# Shaping a nanobody against RelE

The target is the bacterial addiction module toxin RelE.

Target sequence: MIPKPNFTLIFAPEIIAHLRAIDKKYHNLIRETIAEQLSYTPLEITRNRKPMEQPAPFSATWELRFGSQNCFRVFYEVNTVEQTVLILAIGVKDREILLIGGEEVEL

Starting nanobody, numbered sequentially like the target: EVQLVESGGGLVQAGGSLRLSCAASGFTFSFSAMGWYRQAPGKQRVVVASIRSSNITEYANSVKGRFTISRDNAKNTVYLQMNSLKPEDTAVYYCARLNPFARKGGISWGQGTQVTVSS

Co-folded model of the target and the binder:
């Protein structure tokens, strides 16, 4: 039995395009990892989840890292008042290059 | 196409108040971080306030306690309430959509609205 989630996951429409740039064979892994990792304790720092490195005090975006050699990235923000997780982007790290929707992104 | 349309600027005496509005279209507003920037004549455009999709807000030190950013996702609108205005607040104010996940920093700008604070 799966416990009732603490947070509702809400996906930005852009996620469709982000996933299209990633081989379909990984799509189930990505969806299942997002649900597993972000539905209950999205603000807990773990080896897979941490705030993005940003200048304090202005950091609010988190990253989830997973997959072979931690190549997948999910960027999200949490609304604790409404108990929602906003899934903003999904990317792939290839060596030191982050690709989102097939385009190189420099955070 | 991202469109940002500012309104509410004008001339006001020092100590007065103005409320700026920015109507947004062409993107999913509720998932976007939004900001207000300003540019005084001969100066760089600088951040005044930002509000994230999670409603977390941030302010430049020079406006903290006087300005309030807010958003209304039902109206696709971001606001800047400016109180206790000073002559140094005189600038063109720009609404911005912040997309850090786009190539090259992903900032979209409105046309700007003039705010002039007289002594």
């Amino acid at each position: 039995m799966i416990p009732k989630p603490n947070f509702t996951l809400i996906f930005a429409p852009e996620i469709i395009a982000h996933l299209r740039a990633i081989d379909k064979k990984y799509h189930n892994l990505i969806r299942e990892t997002i649900a597993e990792q972000l539905s209950y304790t999205p603000l807990e720092i773990t080896r897979n989840r941490k705030p993005m490195e940003q200048p304090a005090p202005f950091s609010a975006t988190w990253e989830l890292r997973f997959g072979s050699q931690n190549c997948f990235r999910v960027f999200y923000e949490v609304n604790t008042v409404e108990q929602t997780v906003l899934i903003l982007a999904i990317g792939v790290k290839d060596r030191e290059i982050l690709l989102i929707g097939g385009e190189e992104v420099e955070l | 196409e991202v469109q940002l349309v500012e309104s509410g600027g004008g001339l006001v005496q020092a100590g007065g108040s103005l409320r700026l509005s920015c109507a947004a279209s062409g993107f999913t507003f509720s998932f976007s971080a939004m900001g207000w920037y300003r540019q005084a004549p001969g100066k760089q455009r600088v951040v005044v306030a930002s509000i994230r999709s999670s409603n977390i807000t941030e302010y430049a030190n020079s406006v903290k306690g006087r300005f309030t950013i807010s958003r209304d996702n039902a109206k696709n609108t971001v606001y800047l309430q400016m109180n206790s205005l000073k002559p140094e607040d005189t600038a063109v104010y720009y609404c911005a959509r912040l997309n850090p996940f786009a190539r090259k920093g992903g900032i979209s700008w409105g046309q700007g609205t003039q705010v002039t604070v007289s002594s």

Every structure and outcome here reflects a prediction of the interface, not a laboratory measurement.

## Contacts across the binding loops

Problem: Could Glu58 to Asn, in CDR2, cost the binder some grip?

Solution: No, the predicted grip stays about the same, and the starting design is retained. Glu58 only grazes target Pro57 and Ser59, and Asn finds no stable partner, so there seems little to lose.

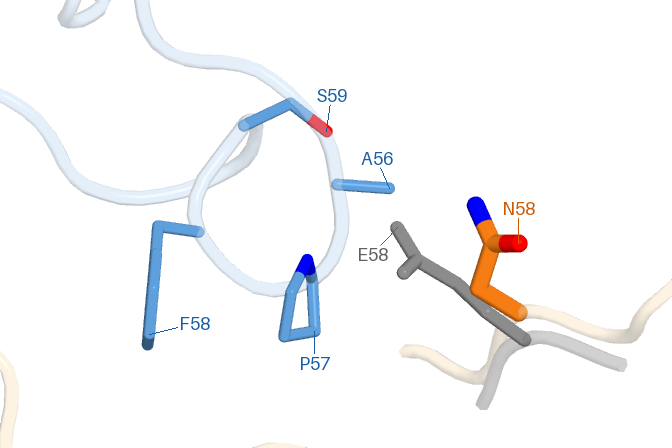
Glu58 to Asn near target Ala56, Pro57, Phe58 and Ser59, with the old side chain gray, the new orange and the target blue. Dashes in these pictures mark polar contacts in a single prediction; some don't hold up in repeat predictions, and the text doesn't count them.

Problem: Does Phe101 to Arg, in CDR3, hurt or help binding?

Solution: It hurts predicted binding. Phe101 nestles among target Phe75, Leu88, Ala89, Ile100 and Leu107, while the mutant cannot be placed reliably. This greasy patch probably accommodates a charge poorly.

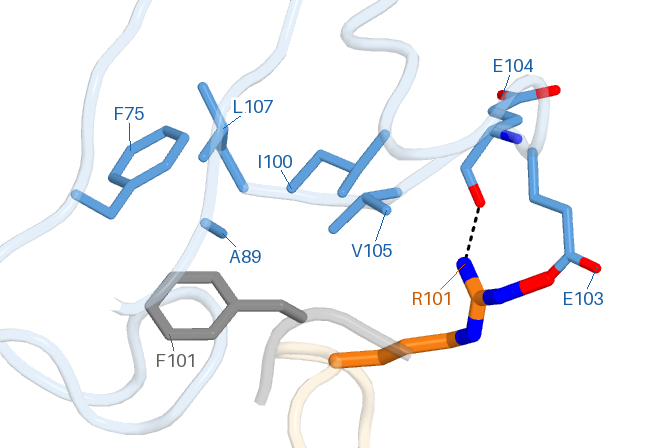
Phe101 to Arg near target Phe75, Ala89, Ile100 and Leu107.

Problem: How would Phe31 to Ile, in CDR1, change engagement?

Solution: It weakens modelled engagement. The ring covers target Ile10, Phe11, Ala12, Pro13, Leu86 and Leu88; with Ile, the binding pose becomes uncertain. Hydrophobicity alone appears insufficient here.

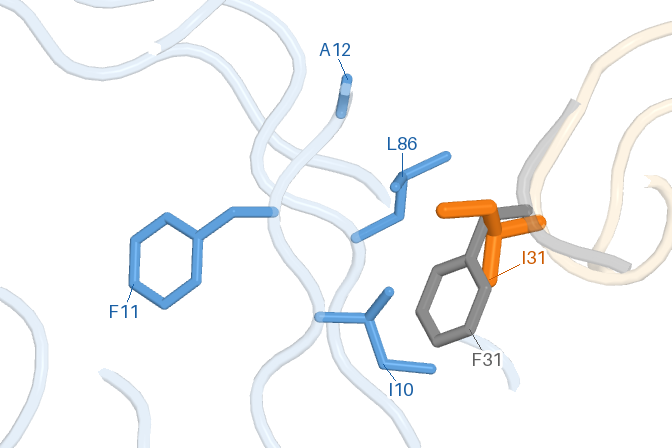
Phe31 to Ile near target Ile10, Phe11, Ala12 and Leu86, with the old binder overlaid on the new pose.

Problem: Is the mutant combining Ser53 to Pro, Ser54 to Ala and Pro100 to Leu affinity-enhancing, affinity-reducing or neutral?

Solution: It is predicted to enhance affinity and becomes the best design so far. In CDR2, both serines hydrogen-bond to target Glu77. Pro53 instead rests against target Glu77 and Leu88, while Ala54 bonds to Glu77 through its backbone and touches Asn79. In CDR3, Pro100 skims target Val105 and Leu107, whereas Leu100 lies against Met52, Phe58 and Leu107. Added nonpolar contact may help, but no single mutation can take the credit.

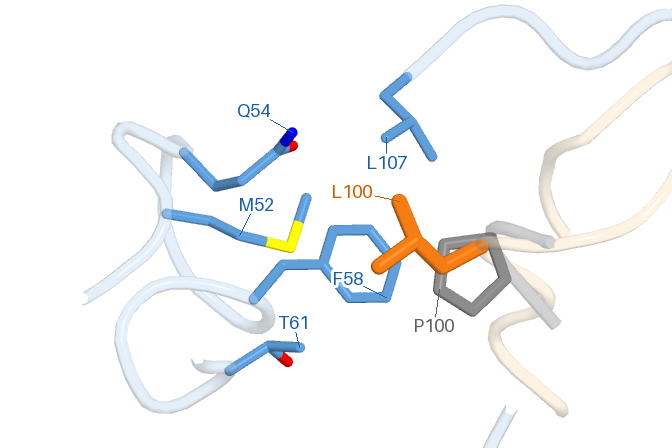
Pro100 to Leu near target Met52, Phe58 and Leu107.

## CDR1 and the target's N-terminal segment

Problem: Could Phe31 to Met loosen the binder's grip?

Solution: Yes, the predicted grip is looser than in the best design so far. Met keeps target Ala12 and Leu86 but gives up Ile10, Phe11 and Pro13, and binder Leu98 leaves target Pro57. A flexible chain seems a poor substitute for a broad ring.

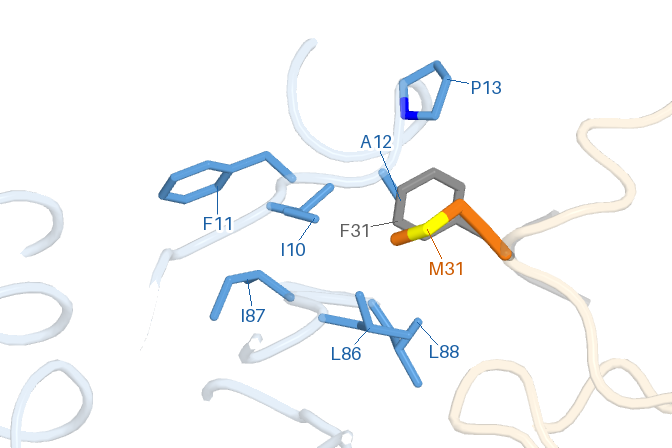
Phe31 to Met near target Ile10 through Pro13 and Leu86.

Problem: Do Thr28 to Ile, Phe31 to Ile and Ala102 to Ile together hurt or help?

Solution: They greatly hurt predicted binding. Beforehand, Thr28 touches target Pro13 and hydrogen-bonds to Glu14, Phe31 covers its patch, and Ala102 in CDR3 grazes target Val105. Afterward, no dependable pose emerges. Ile31 is unfavorable alone, but each mutation's share here is unknown.

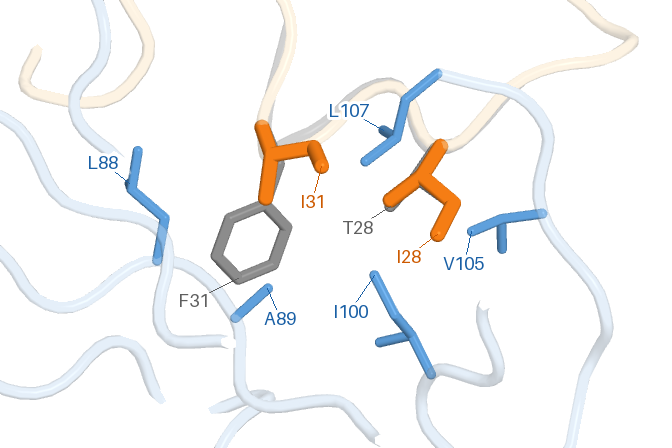
Phe31 to Ile and Thr28 to Ile with target Leu88, Ile100 and Leu107, the old binder overlaid on the new pose.

## Around the target's Gln54 to Thr61 loop

Problem: How would Asn99 to Pro, in CDR3, alter engagement?

Solution: It greatly strengthens modelled engagement and is carried forward. Asn99 has no lasting partner, while Pro99 meets target Phe58. Binder Leu100 shifts from target Met52 and Phe58 to Leu88, and binder Arg52 also leaves Phe58. Binder Phe101 gains target Met52, and binder Ala54 gains target Val78. Proline's restricted backbone may hold CDR3 in a favorable shape.

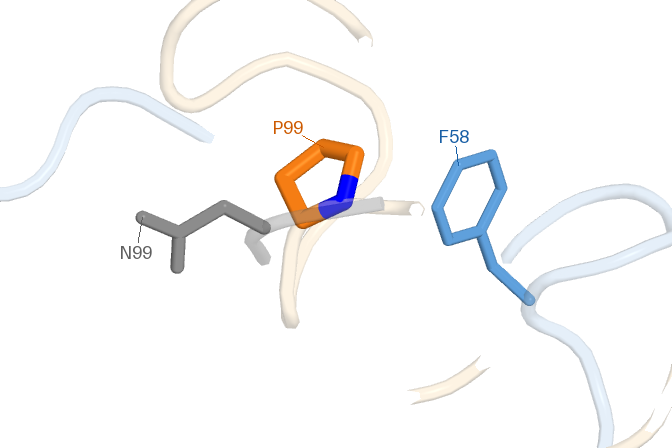
Asn99 to Pro beside target Phe58.

Problem: Would you class Glu58 to Tyr as affinity-enhancing, affinity-reducing or neutral?

Solution: Affinity-enhancing in the prediction, so it joins the best design so far. A hydrogen bond to target Ser59 gives way to packing against Ala56. Binder Val47, Arg52 and Pro53 also gain target Pro57, Phe58 and Leu88, respectively. A ring plausibly suits this largely nonpolar loop.

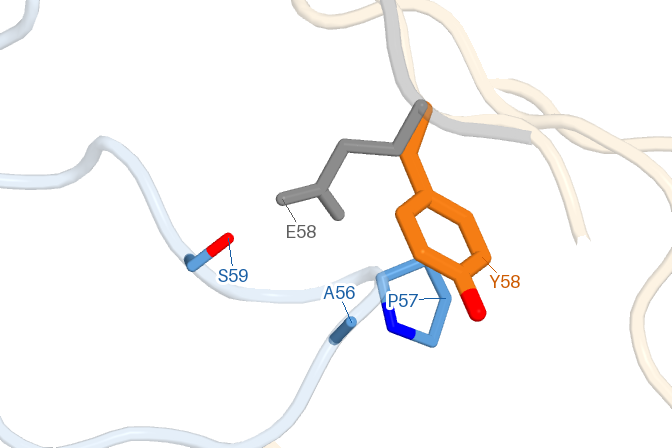
Glu58 to Tyr near target Ala56, Pro57 and Ser59.

Problem: Could Pro99 to Arg cost the binder some of its hold?

Solution: Yes, the predicted hold loosens sharply. Arg only brushes target Phe58, where Pro sits snugly. The backbones of binder Leu100 and Ala102 lose hydrogen bonds to target Gln54, and binder Pro53 leaves target Leu88. The long, charged chain may distort CDR3.

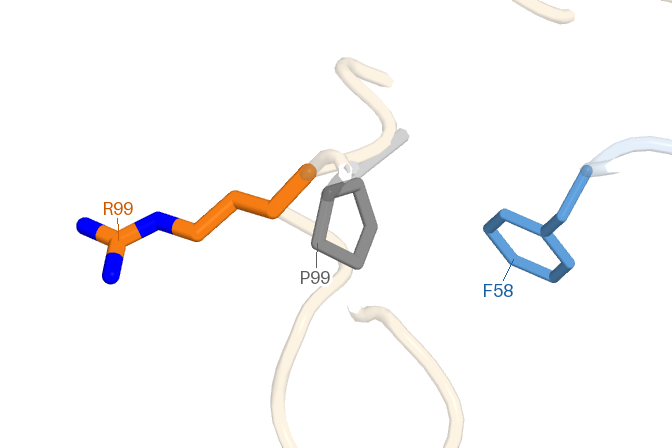
Pro99 to Arg beside target Phe58.

Problem: Does Leu98 to Ala, in CDR3, help or hurt?

Solution: It hurts computed binding badly. Leu98 spans target Pro57 and Phe58, whereas Ala reaches only Phe58, and framework Val47 also loses target Pro57. A methyl group appears too small to cover this surface.

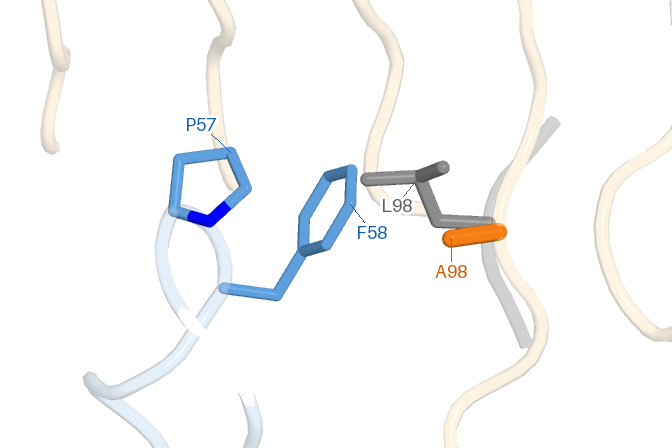
Leu98 to Ala beside target Pro57 and Phe58.

Problem: How would Thr28 to Leu, Ser50 to Gly and Leu100 to Gln together change engagement?

Solution: They greatly weaken predicted engagement. Leu28 touches target Pro13 and Glu14 but lacks threonine's hydrogen bond. Gly50, in CDR2, trades target Pro57 for a glancing contact with Phe58. Gln100 merely skims target Leu88, losing leucine's packing against Thr61, Phe75 and Leu88 and its backbone bond to Gln54. Other contacts shift too, so a polar group on a greasy surface is only one possible cause.

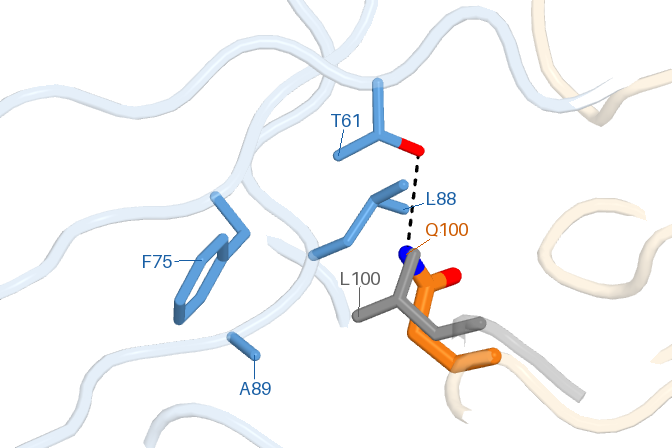
Leu100 to Gln near target Thr61, Phe75 and Leu88.

Problem: Is Pro99 to Gly affinity-enhancing, affinity-reducing or neutral?

Solution: It is about neutral for predicted affinity, and Pro99 stays. Gly hardly reaches target Phe58, and binder Arg52 loses that residue too. Proline's contact therefore seems dispensable; compactness or backbone shape may matter more.

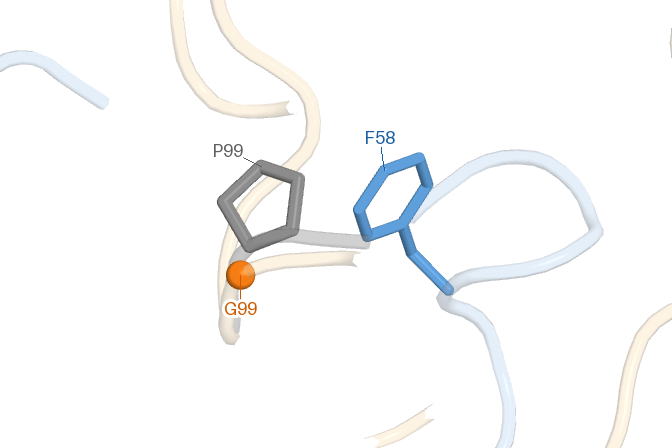
Pro99 to Gly beside target Phe58.

## The target's strands and neighboring loops

Problem: Could Pro53 to Glu, Tyr58 to Arg and Lys104 to Pro together cost some grip?

Solution: Yes, the modelled grip loosens greatly. Glu53 keeps target Leu88 but brings negative charge close to Glu77, a plausible source of repulsion. Arg58 contacts target Phe58 in place of Ala56, and Pro104 in CDR3 meets target Val105, where Lys has no regular partner. Despite some gains elsewhere, CDR1 loses contacts with target Ile10, Phe11 and Pro13. These effects cannot be separated.

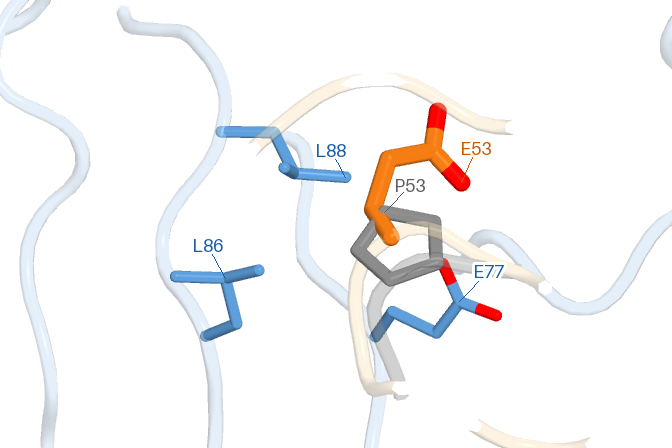
Pro53 to Glu near target Glu77, Leu86 and Leu88.

Problem: Does Pro99 to Met hurt or help binding?

Solution: It hurts predicted binding. Contact with target Phe58 becomes faint, and binder Pro53 leaves target Leu88. Since Gly is tolerated with similarly faint contact, methionine's bulk is the likelier problem.

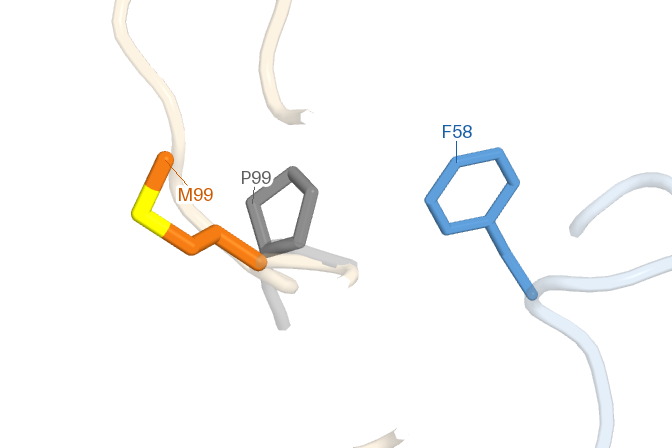
Pro99 to Met beside target Phe58.

Problem: How would Phe31 to Tyr, Pro53 to Ser and Tyr58 to Met together affect engagement?

Solution: Computed engagement is far weaker. The replaced residues contact the target's Ile10 to Pro13 patch, Glu77 and Leu88, and Ala56, respectively. The mutant has no trustworthy pose, so its contacts cannot explain the loss.

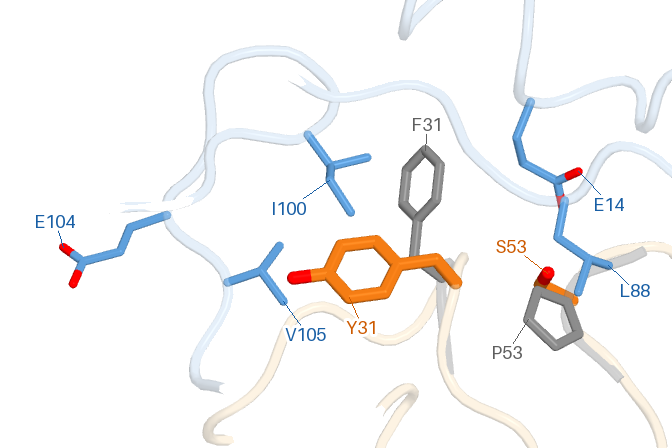
Phe31 to Tyr and Pro53 to Ser with target Glu14, Leu88 and Ile100, the old binder overlaid on the new pose.

Problem: Does combining Pro53 to Asn, Tyr58 to Asn and Phe101 to Leu enhance affinity, reduce it or leave it unchanged?

Solution: It greatly reduces predicted affinity. Asn53 touches target Leu86 instead of Glu77 and Leu88, and Asn58 lets go of target Ala56. Leu101 retains target Met52, Phe75 and Leu107 but misses Ile100 and Val105. Binder Val47, Ala54 and Leu98 lose contacts too, suggesting thinner packing overall.

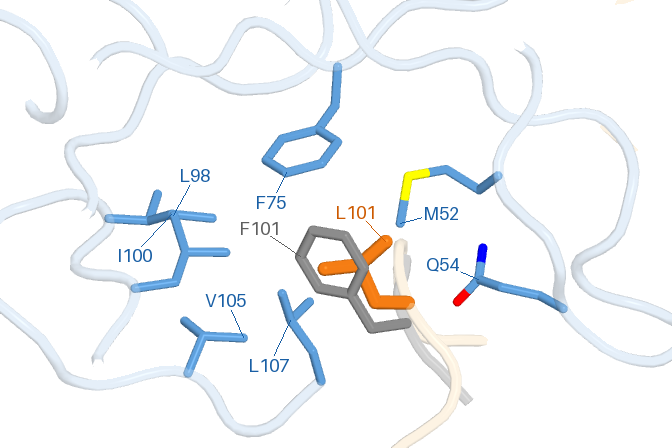
Phe101 to Leu near target Met52, Phe75, Ile100, Val105 and Leu107.

## The whole interface

The best design overall carries Ser53 to Pro, Ser54 to Ala, Glu58 to Tyr, Asn99 to Pro and Pro100 to Leu. It has a confidently modelled interface and is predicted to bind far better than the start.

Final sequence: EVQLVESGGGLVQAGGSLRLSCAASGFTFSFSAMGWYRQAPGKQRVVVASIRPANITYYANSVKGRFTISRDNAKNTVYLQMNSLKPEDTAVYYCARLPLFARKGGISWGQGTQVTVSS

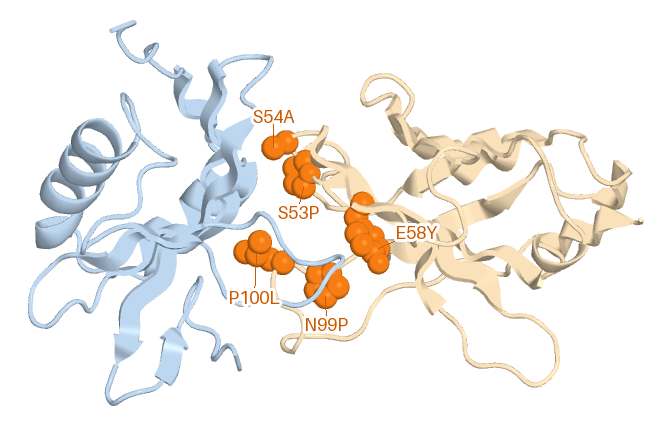
The final complex, with the target pale blue, the binder pale orange and side chains that differ from the start as orange spheres.

The predictions favor phenylalanine at binder positions 31 and 101, one covering the target's Ile10 to Pro13 segment and the other the hydrophobic patch around Phe75. Along the target's Ala56 to Phe58 stretch, they favor tyrosine at binder position 58, leucine's reach at 98, and a compact proline or glycine at 99. Binder Pro53, Ala54 and Leu100 are supported as a group. Polar contacts accompany this packing: binder Arg52 forms a salt bridge with target Glu77, binder Thr28 hydrogen-bonds to target Glu14, and the CDR3 backbone bonds to target Gln54.

The predictions disfavor aliphatic replacements at binder position 31, arginine at 101, shortening 98 and long side chains at 99. Combined mutants also caution, less certainly, against an acid beside target Glu77 and a polar side chain at binder position 100.